# Fitting a minibinder to the helical face of a plasmid mobilization protein

The surface this binder covers is made of two helices and the short loop between them, on a plasmid mobilization protein from Bacteroidota. Leucines, valines and a methionine lie there among polar and acidic side chains, with a tyrosine near the turn.

Target sequence: MMEEISKSKAGGRPVKIDKLSKRVRVRMSEKDMIQCRKKAQQANLSLPEYIRVIVVKGKVSNIFSAEEQQHKIQLIGMANNLNQLTKEAHTYGLVSVEHDLKESLRNVREILDRYKL

Starting minibinder, 92 residues: DDDDDEESAAKIAAVKKEIRDFLKSLGGEENKDIKAFLRKLLKVKSKKEAKKILAAFVRKFRGGLSNIDLAGNINNAVKLAFRLIRAFKPDQ

Here is the predicted structure of the unmutated complex.
Amino acid sequence: MMEEISKSKAGGRPVKIDKLSKRVRVRMSEKDMIQCRKKAQQANLSLPEYIRVIVVKGKVSNIFSAEEQQHKIQLIGMANNLNQLTKEAHTYGLVSVEHDLKESLRNVREILDRYKL
Amino acid sequence: DDDDDEESAAKIAAVKKEIRDFLKSLGGEENKDIKAFLRKLLKVKSKKEAKKILAAFVRKFRGGLSNIDLAGNINNAVKLAFRLIRAFKPDQ
């Protein structure tokens, strides 16, 4: 009875250049990166190969309803409008208007942060 | 200057016409405060008065999200106020 330890795949073997010519950079938290490395190891895949398979074959579940997606779009438009109006208030020296619009813009942006994927 | 006065008056009249047209398009109880603001703008006679009315309106609606259904109408109303302010001659 003999058991070999190390069937670890050496660090990510470069993908074939003639098939894979595009690259994307993605920032991940340290916690998420550790989890990804663990999952890739469990699947006997290099980290790049694991990521590519999951991204290509996987699905993104939209956790927001159609109404919530429309709400996000409206909030983005509102933030853009508030930013433009804030600049006009500054141009006309309307200090109290500028401050109130900046506060409204900040509030809208905080709500938009909740819609990040 | 008489030419500057006529040009400013023409610009003010044009913006007030746009305000009247926008008022006609607004319906419903939810637009009540926006309509009141626009009616005040139609009566202003100075840049200072327009600025004061705008500041009071913005203070009232600075909260944001609770008025998402009104956001487009609020944006239009405030833009018209800035255009009206710009139509008055430079401050003394």
């Amino acid at each position: 009875m003999m058991e070999e330890i190390s069937k670890s795949k050496a660090g990510g073997r470069p993908v074939k250049i003639d098939k894979l010519s595009k690259r994307v950079r993605v920032r991940m938290s340290e916690k998420d990166m550790i989890q990804c490395r663990k999952k890739a190891q469990q699947a006997n895949l290099s980290l790049p190969e694991y990521i590519r398979v999951i991204v290509v074959k996987g699905k993104v579940s939209n956790i927001f309803s159609a109404e919530e997606q429309q709400h996000k779009i409206q909030l983005i438009g509102m933030a853009n409008n508030l930013n433009q109006l804030t600049k006009e208030a500054h141009t006309y020296g309307l200090v109290s208007v500028e401050h109130d619009l900046k506060e409204s813009l900040r509030n809208v942006r905080e709500i938009l942060d909740r819609y990040k994927l | 200057d008489d030419d500057d006065d006529e040009e400013s008056a023409a610009k003010i009249a044009a913006v007030k016409k746009e305000i009247r047209d926008f008022l006609k398009s607004l319906g419903g109880e939810e637009n009540k405060d926006i309509k009141a603001f626009l009616r005040k703008l139609l009566k202003v006679k100075s840049k200072k008065e327009a600025k004061k009315i705008l500041a009071a309106f913005v203070r009232k609606f600075r909260g944001g999200l609770s008025n998402i259904d009104l956001a487009g109408n609020i944006n239009n109303a405030v833009k018209l106020a800035f255009r009206l302010i710009r139509a008055f001659k430079p401050d003394q």

Every structure here is predicted, and every binding outcome is inferred from those models rather than measured.

At the start, the binder's helix 4 runs along the target from H71 to Y92. Its helix 3 and the following loop cover the target from L94 to S104. Each mutant is built on, and compared with, the best design so far, called the reference.

## The acidic patch and the helix beside it

The first mutant combines R59N and R62D, and it underperforms the starting design in silico. Binder R59 forms a salt bridge with target D100, which asparagine only grazes. Binder R62 rests against D100 and makes a backbone hydrogen bond to target S104, whereas aspartate finds no lasting partner. Removing positive charges beside an acidic patch is the likely cost.

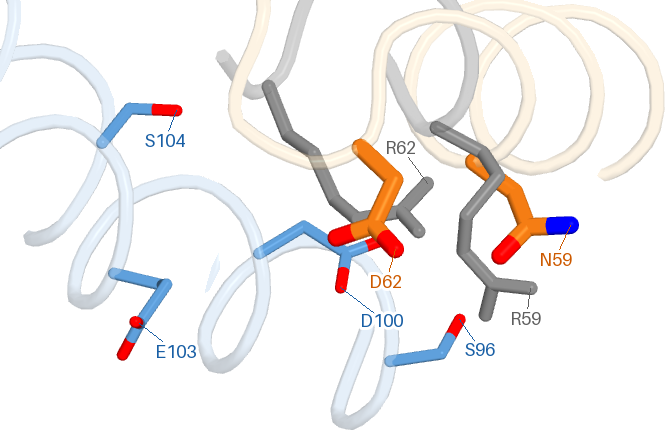
R59N and R62D near target S96, D100, E103 and S104, with old side chains in gray, new ones in orange and target residues in blue. Each close-up shows one of several predicted models, with close polar atoms joined by dashes; the text follows the consensus of the predictions, so the two can differ.

R62L with K79L scores far below the reference. The mutant cannot be placed reliably, so its contacts are unknown. In the reference, binder R62 engages target D100 and S104, while binder K79 only brushes target N81, Q84 and L85. Leucines may suit these partly polar surroundings poorly.

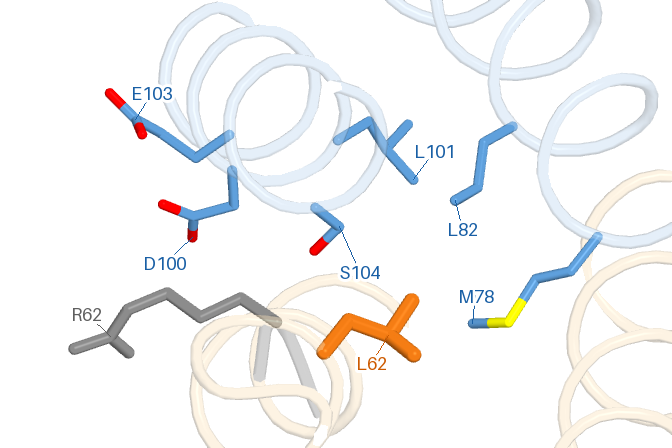
R62L with target M78, L82, D100, L101, E103 and S104.

With F61L and I85T, predicted affinity decreases. Binder position 61 goes from no stable contact to a faint one with target S104. Binder I85 lies against target Y92, but the smaller, more polar threonine merely skims target L94. Lost cover on the tyrosine ring may outweigh the gains elsewhere, which include a salt bridge from binder R62 to target D100.

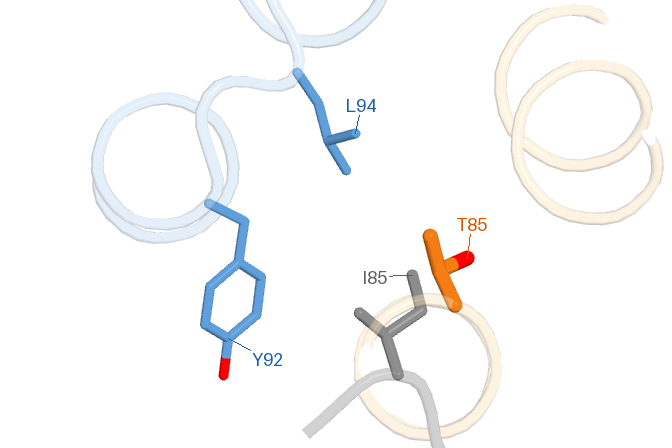
I85T beside target Y92 and L94.

The pair V78P and R86E is predicted to be harmful. Proline keeps valine's contact with target L85, and glutamate stays against target Y92 while adding a hydrogen bond to it, so the contacts do not explain the decline. Proline, lacking a backbone amide hydrogen, may weaken helix 4, and glutamate may be unwelcome near target E88.

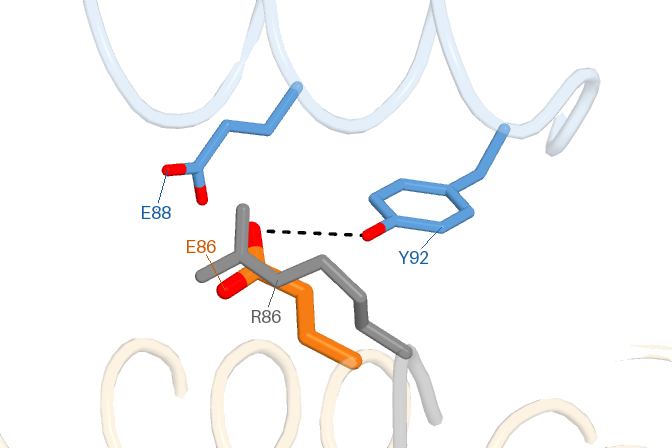
R86E beside target E88 and Y92.

## Around the target's turn

R59D and F82N together give a much poorer predicted binder, with no dependable model of the complex. Aspartate puts a negative charge where the salt bridge to target D100 was. Asparagine replaces a ring that lies across target L85, E88, A89 and Y92, a surface a small amide is unlikely to cover. Either change could account for the drop.

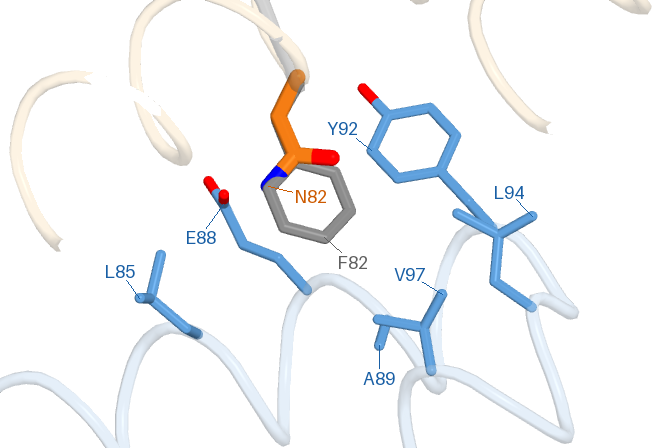
F82N, laid onto the earlier design's pose, among target L85, E88, A89, Y92, L94 and V97.

A mutant carrying K51M and R59Q scores below the reference. The binder shifts, and its residue 51 leaves target L94 for E88 and A89. Glutamine still meets target D100, but a hydrogen bond to the backbone replaces the salt bridge. Binder L65 gains target M78, while binder R62 loses its bond to target S104 and binder I68 loses target L75, apparently an unfavorable exchange.

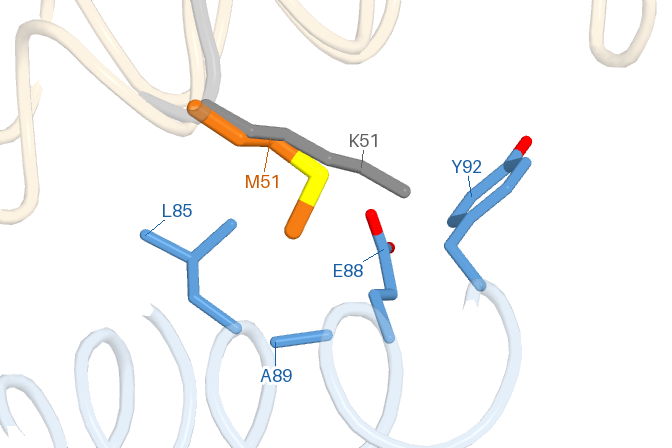
K51M near target L85, E88, A89 and Y92, with the old binder laid onto the new pose.

F82L plus I85M underperforms in silico. Of the broad target patch under the phenylalanine, leucine retains only E88, and methionine meets target L94 instead of Y92. Binder R86 adds a hydrogen bond to that tyrosine, which seems too little to replace the nonpolar packing.

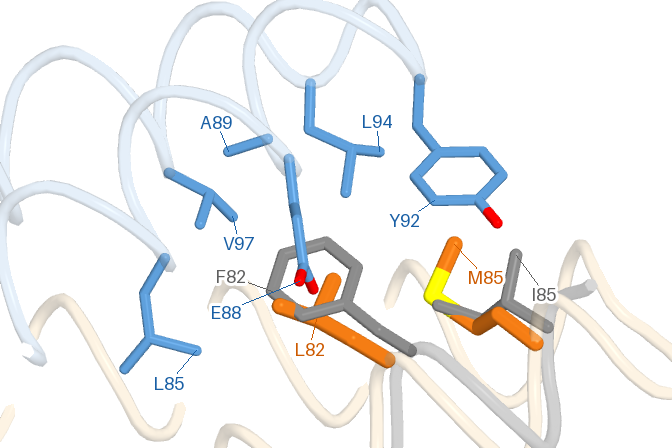
F82L and I85M with target L85, E88, A89, Y92, L94 and V97.

## The binder's loop and the middle of helix 4

Predicted affinity falls with R59N and L65V. Asparagine trades the salt bridge with target D100 for a backbone hydrogen bond, and the shorter valine gives up leucine's light touch on target M78. In the binder's loop, G63 gains a backbone hydrogen bond to target N107 as R62 loses its own to target S104. The missing charge at binder position 59 is again a plausible cause.

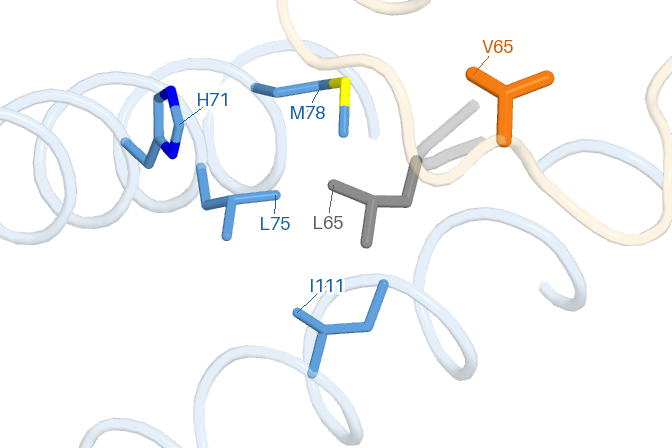
L65V near target H71, L75, M78 and I111.

R62K with N75I outperforms the reference in silico. Lysine preserves arginine's contacts with target D100 and S104 and adds a salt bridge to D100. Where asparagine meets only target N81, isoleucine also reaches target M78 and L82, plausibly burying more nonpolar surface. Binder V58 now rests on target D100, and binder K79 on target N81 and L85. The credit cannot be divided, and both changes pass into the new reference.

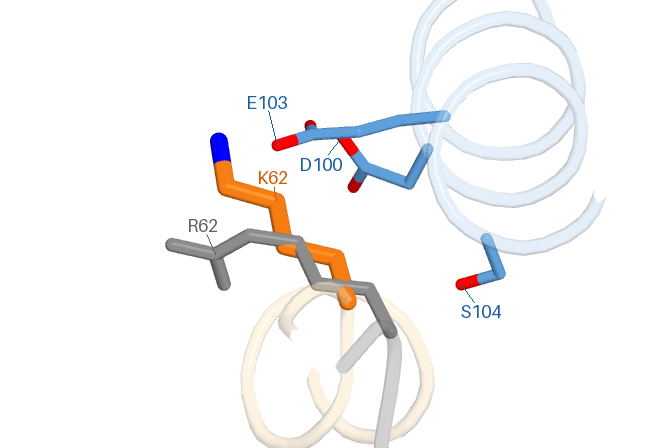
R62K beside target D100, E103 and S104.

## Along helices 3 and 4

Combining F82L and R86L sharply decreases predicted affinity. The ring at binder position 82 now spans target L85, E88, A89, Y92 and L94, of which leucine holds only L85. Binder R86 forms a salt bridge with target E88 in this reference, and its replacement leans on target Y92 instead. Binder I85 also loses that tyrosine. Giving up both the ring and the charge pair probably explains the size of the drop.

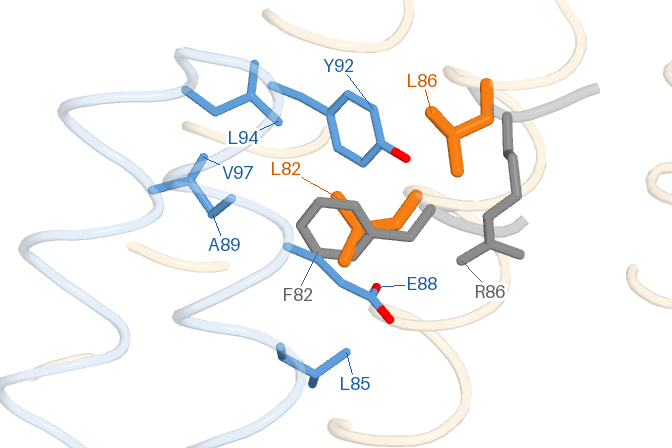
F82L and R86L with target L85, E88, A89, Y92, L94 and V97.

A55N paired with F82Q is predicted to be very harmful, and no trustworthy binding arrangement emerges. Binder A55 sits just within reach of target S96 and V97, where asparagine might crowd. Glutamine is presumably too polar and flexible to stand in for the phenyl ring.

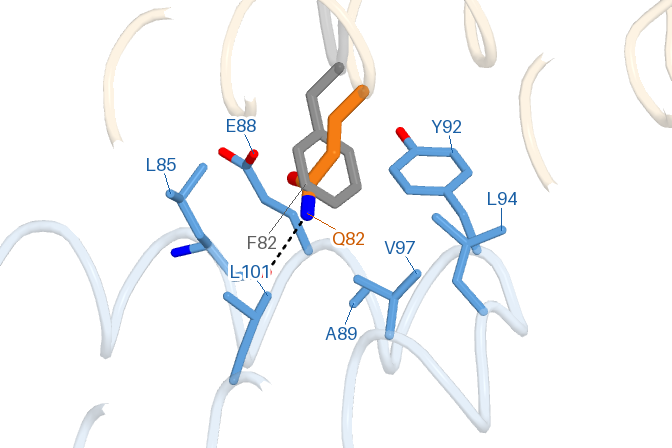
F82Q with target residues including L85, A89, Y92 and L101.

The V58I and I75S mutant is a poorer predicted binder. Binder V58 contacts target V97, D100 and L101, but the larger isoleucine keeps only D100. Serine gives up the packing against target M78, N81 and L82, leaving glancing contacts with target N81 and L85. Both changes thus uncover hydrophobic target residues, a likely reason for the loss.

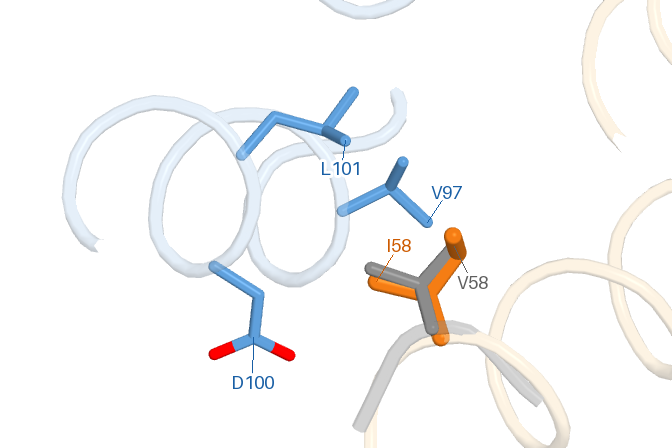
V58I beside target V97, D100 and L101.

I75L together with R86F scores below the reference. Leucine holds target M78 and L82 but not N81, and phenylalanine exchanges the salt bridge to target E88 for contact with target Y92. Binder K79 and I85 also come away from target N81 and Y92, respectively. Side-chain shape, lost charge or both may be responsible.

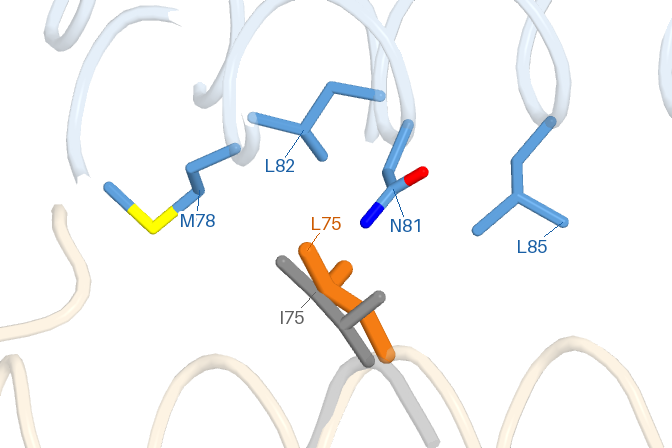
I75L among target M78, N81, L82 and L85.

## Helix 2 and the face of helix 4

A36S and K43S are predicted to be harmless, leaving the design about level with the reference. Both lie on the binder's helix 2 and make no consistent target contact before or after, which fits the neutral result. They are not carried forward.

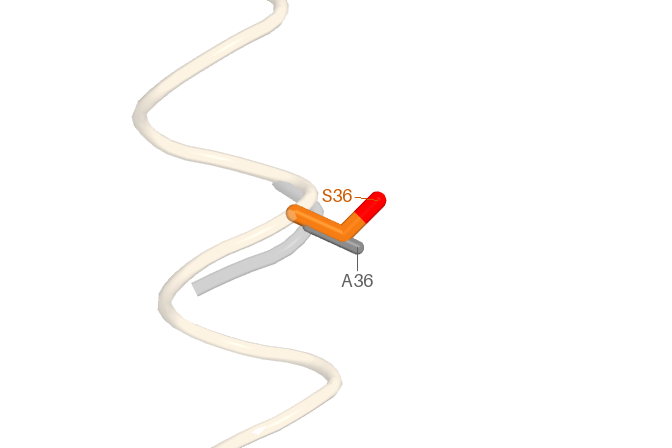
A36S, with no target residue close enough to be drawn.

With A55G and F82W, the design greatly underperforms in silico, and its position on the target becomes uncertain. Tryptophan is aromatic but may be too bulky for the site phenylalanine occupies. Glycine removes the methyl group near target S96 and V97 and could loosen helix 3.

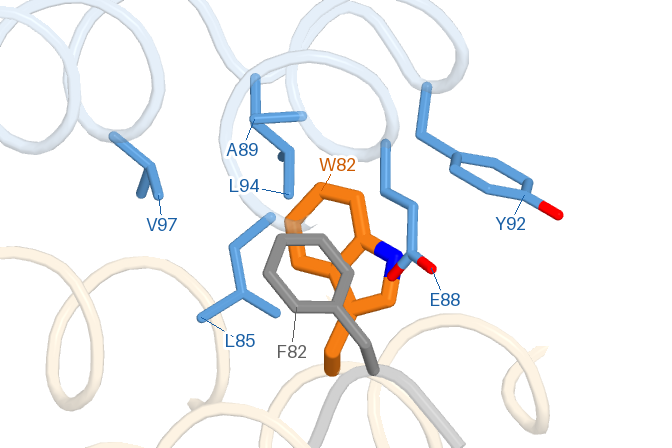
F82W with target L85, E88, A89, Y92, L94 and V97.

A71G plus G72Q increases predicted affinity. Alanine's packing against target M78 fades to a light touch with glycine. Next door, glutamine just reaches target M78 and N81 from a position that had no regular contact. These faint contacts do not explain the gain, and neither change is tested alone. Both join R62K and N75I in the reference.

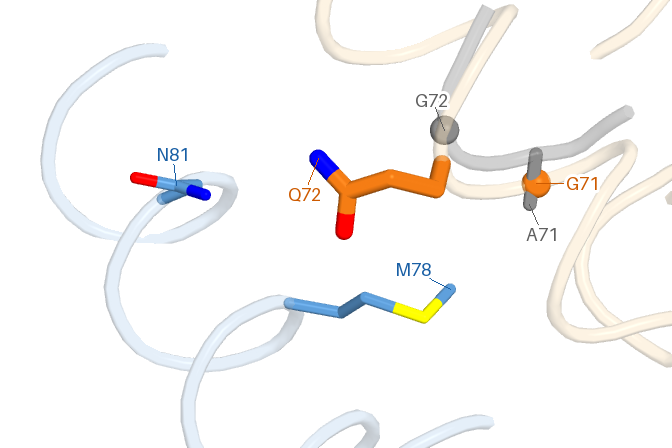
A71G and G72Q beside target M78 and N81.

K62E with F82L makes a poorer predicted binder. In this reference, binder K62 forms salt bridges with target D100 and E103 and a backbone hydrogen bond to target S104. Glutamate loses these and brings its negative charge close to E103, where repulsion is expected. Leucine again shrinks the ring's footprint to target L85, and binder K51 and I85 both lose target Y92.

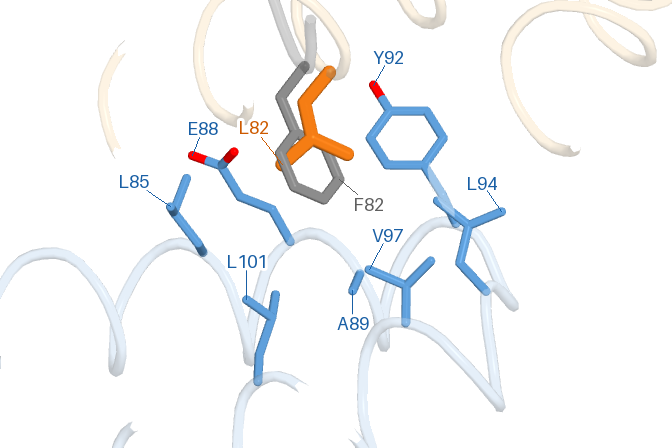
F82L with target residues including L85, E88, A89 and Y92.

F82H and I85M together score far below the reference. Histidine keeps target L85, E88 and A89 but misses Y92 and L94. Methionine retains isoleucine's contact with target Y92 and adds L94, while binder K51 loses the tyrosine. These modest differences do not fully explain so large a drop, though burying a polar ring against nonpolar side chains may be costly.

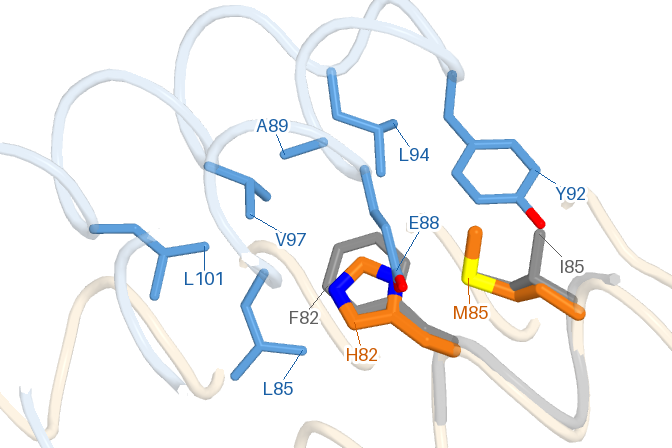
F82H and I85M with target residues including L85, A89, Y92 and L94.

## What this surface asks of a binder

The best design overall carries R62K, A71G, G72Q and N75I. It far outperforms the start in silico, and its interface is predicted with confidence.

Its sequence: DDDDDEESAAKIAAVKKEIRDFLKSLGGEENKDIKAFLRKLLKVKSKKEAKKILAAFVRKFKGGLSNIDLGQNIINAVKLAFRLIRAFKPDQ

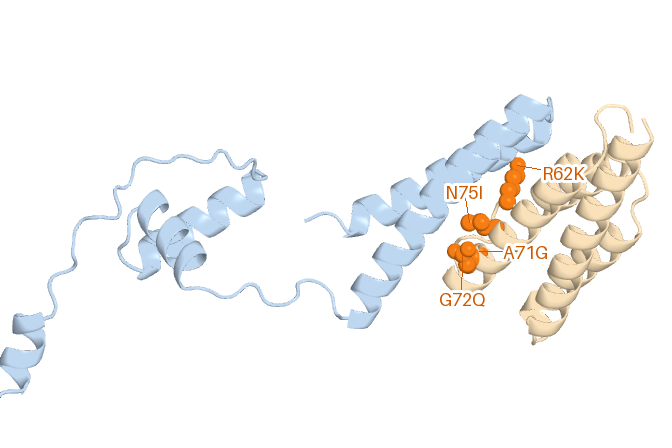
The whole final complex, with the target in pale blue, the binder in pale orange and side chains that differ from the start as orange spheres.

At the target's turn, the predictions favor phenylalanine at binder position 82, supported by binder I85 against target Y92 and binder R86 paired with target E88. Every mutant that replaces the phenylalanine fares worse, although each also carries a second change.

Along the hydrophobic face, they favor binder I75 against target M78, N81 and L82, and binder V58 against target V97 and L101. Binder K51, L65, I68, V78 and K79 complete the packing. Opposite target D100 and E103, they favor positive charges, with arginine at binder position 59 and lysine at 62. Binder G71 and Q72 are favored as a pair, for reasons that remain unclear.

With the same caution about paired changes, the predictions argue against neutral or acidic residues at binder positions 59 and 62, small polar ones at 75 and 85, proline within helix 4, and a smaller, bulkier or more polar substitute for the phenyl ring at 82.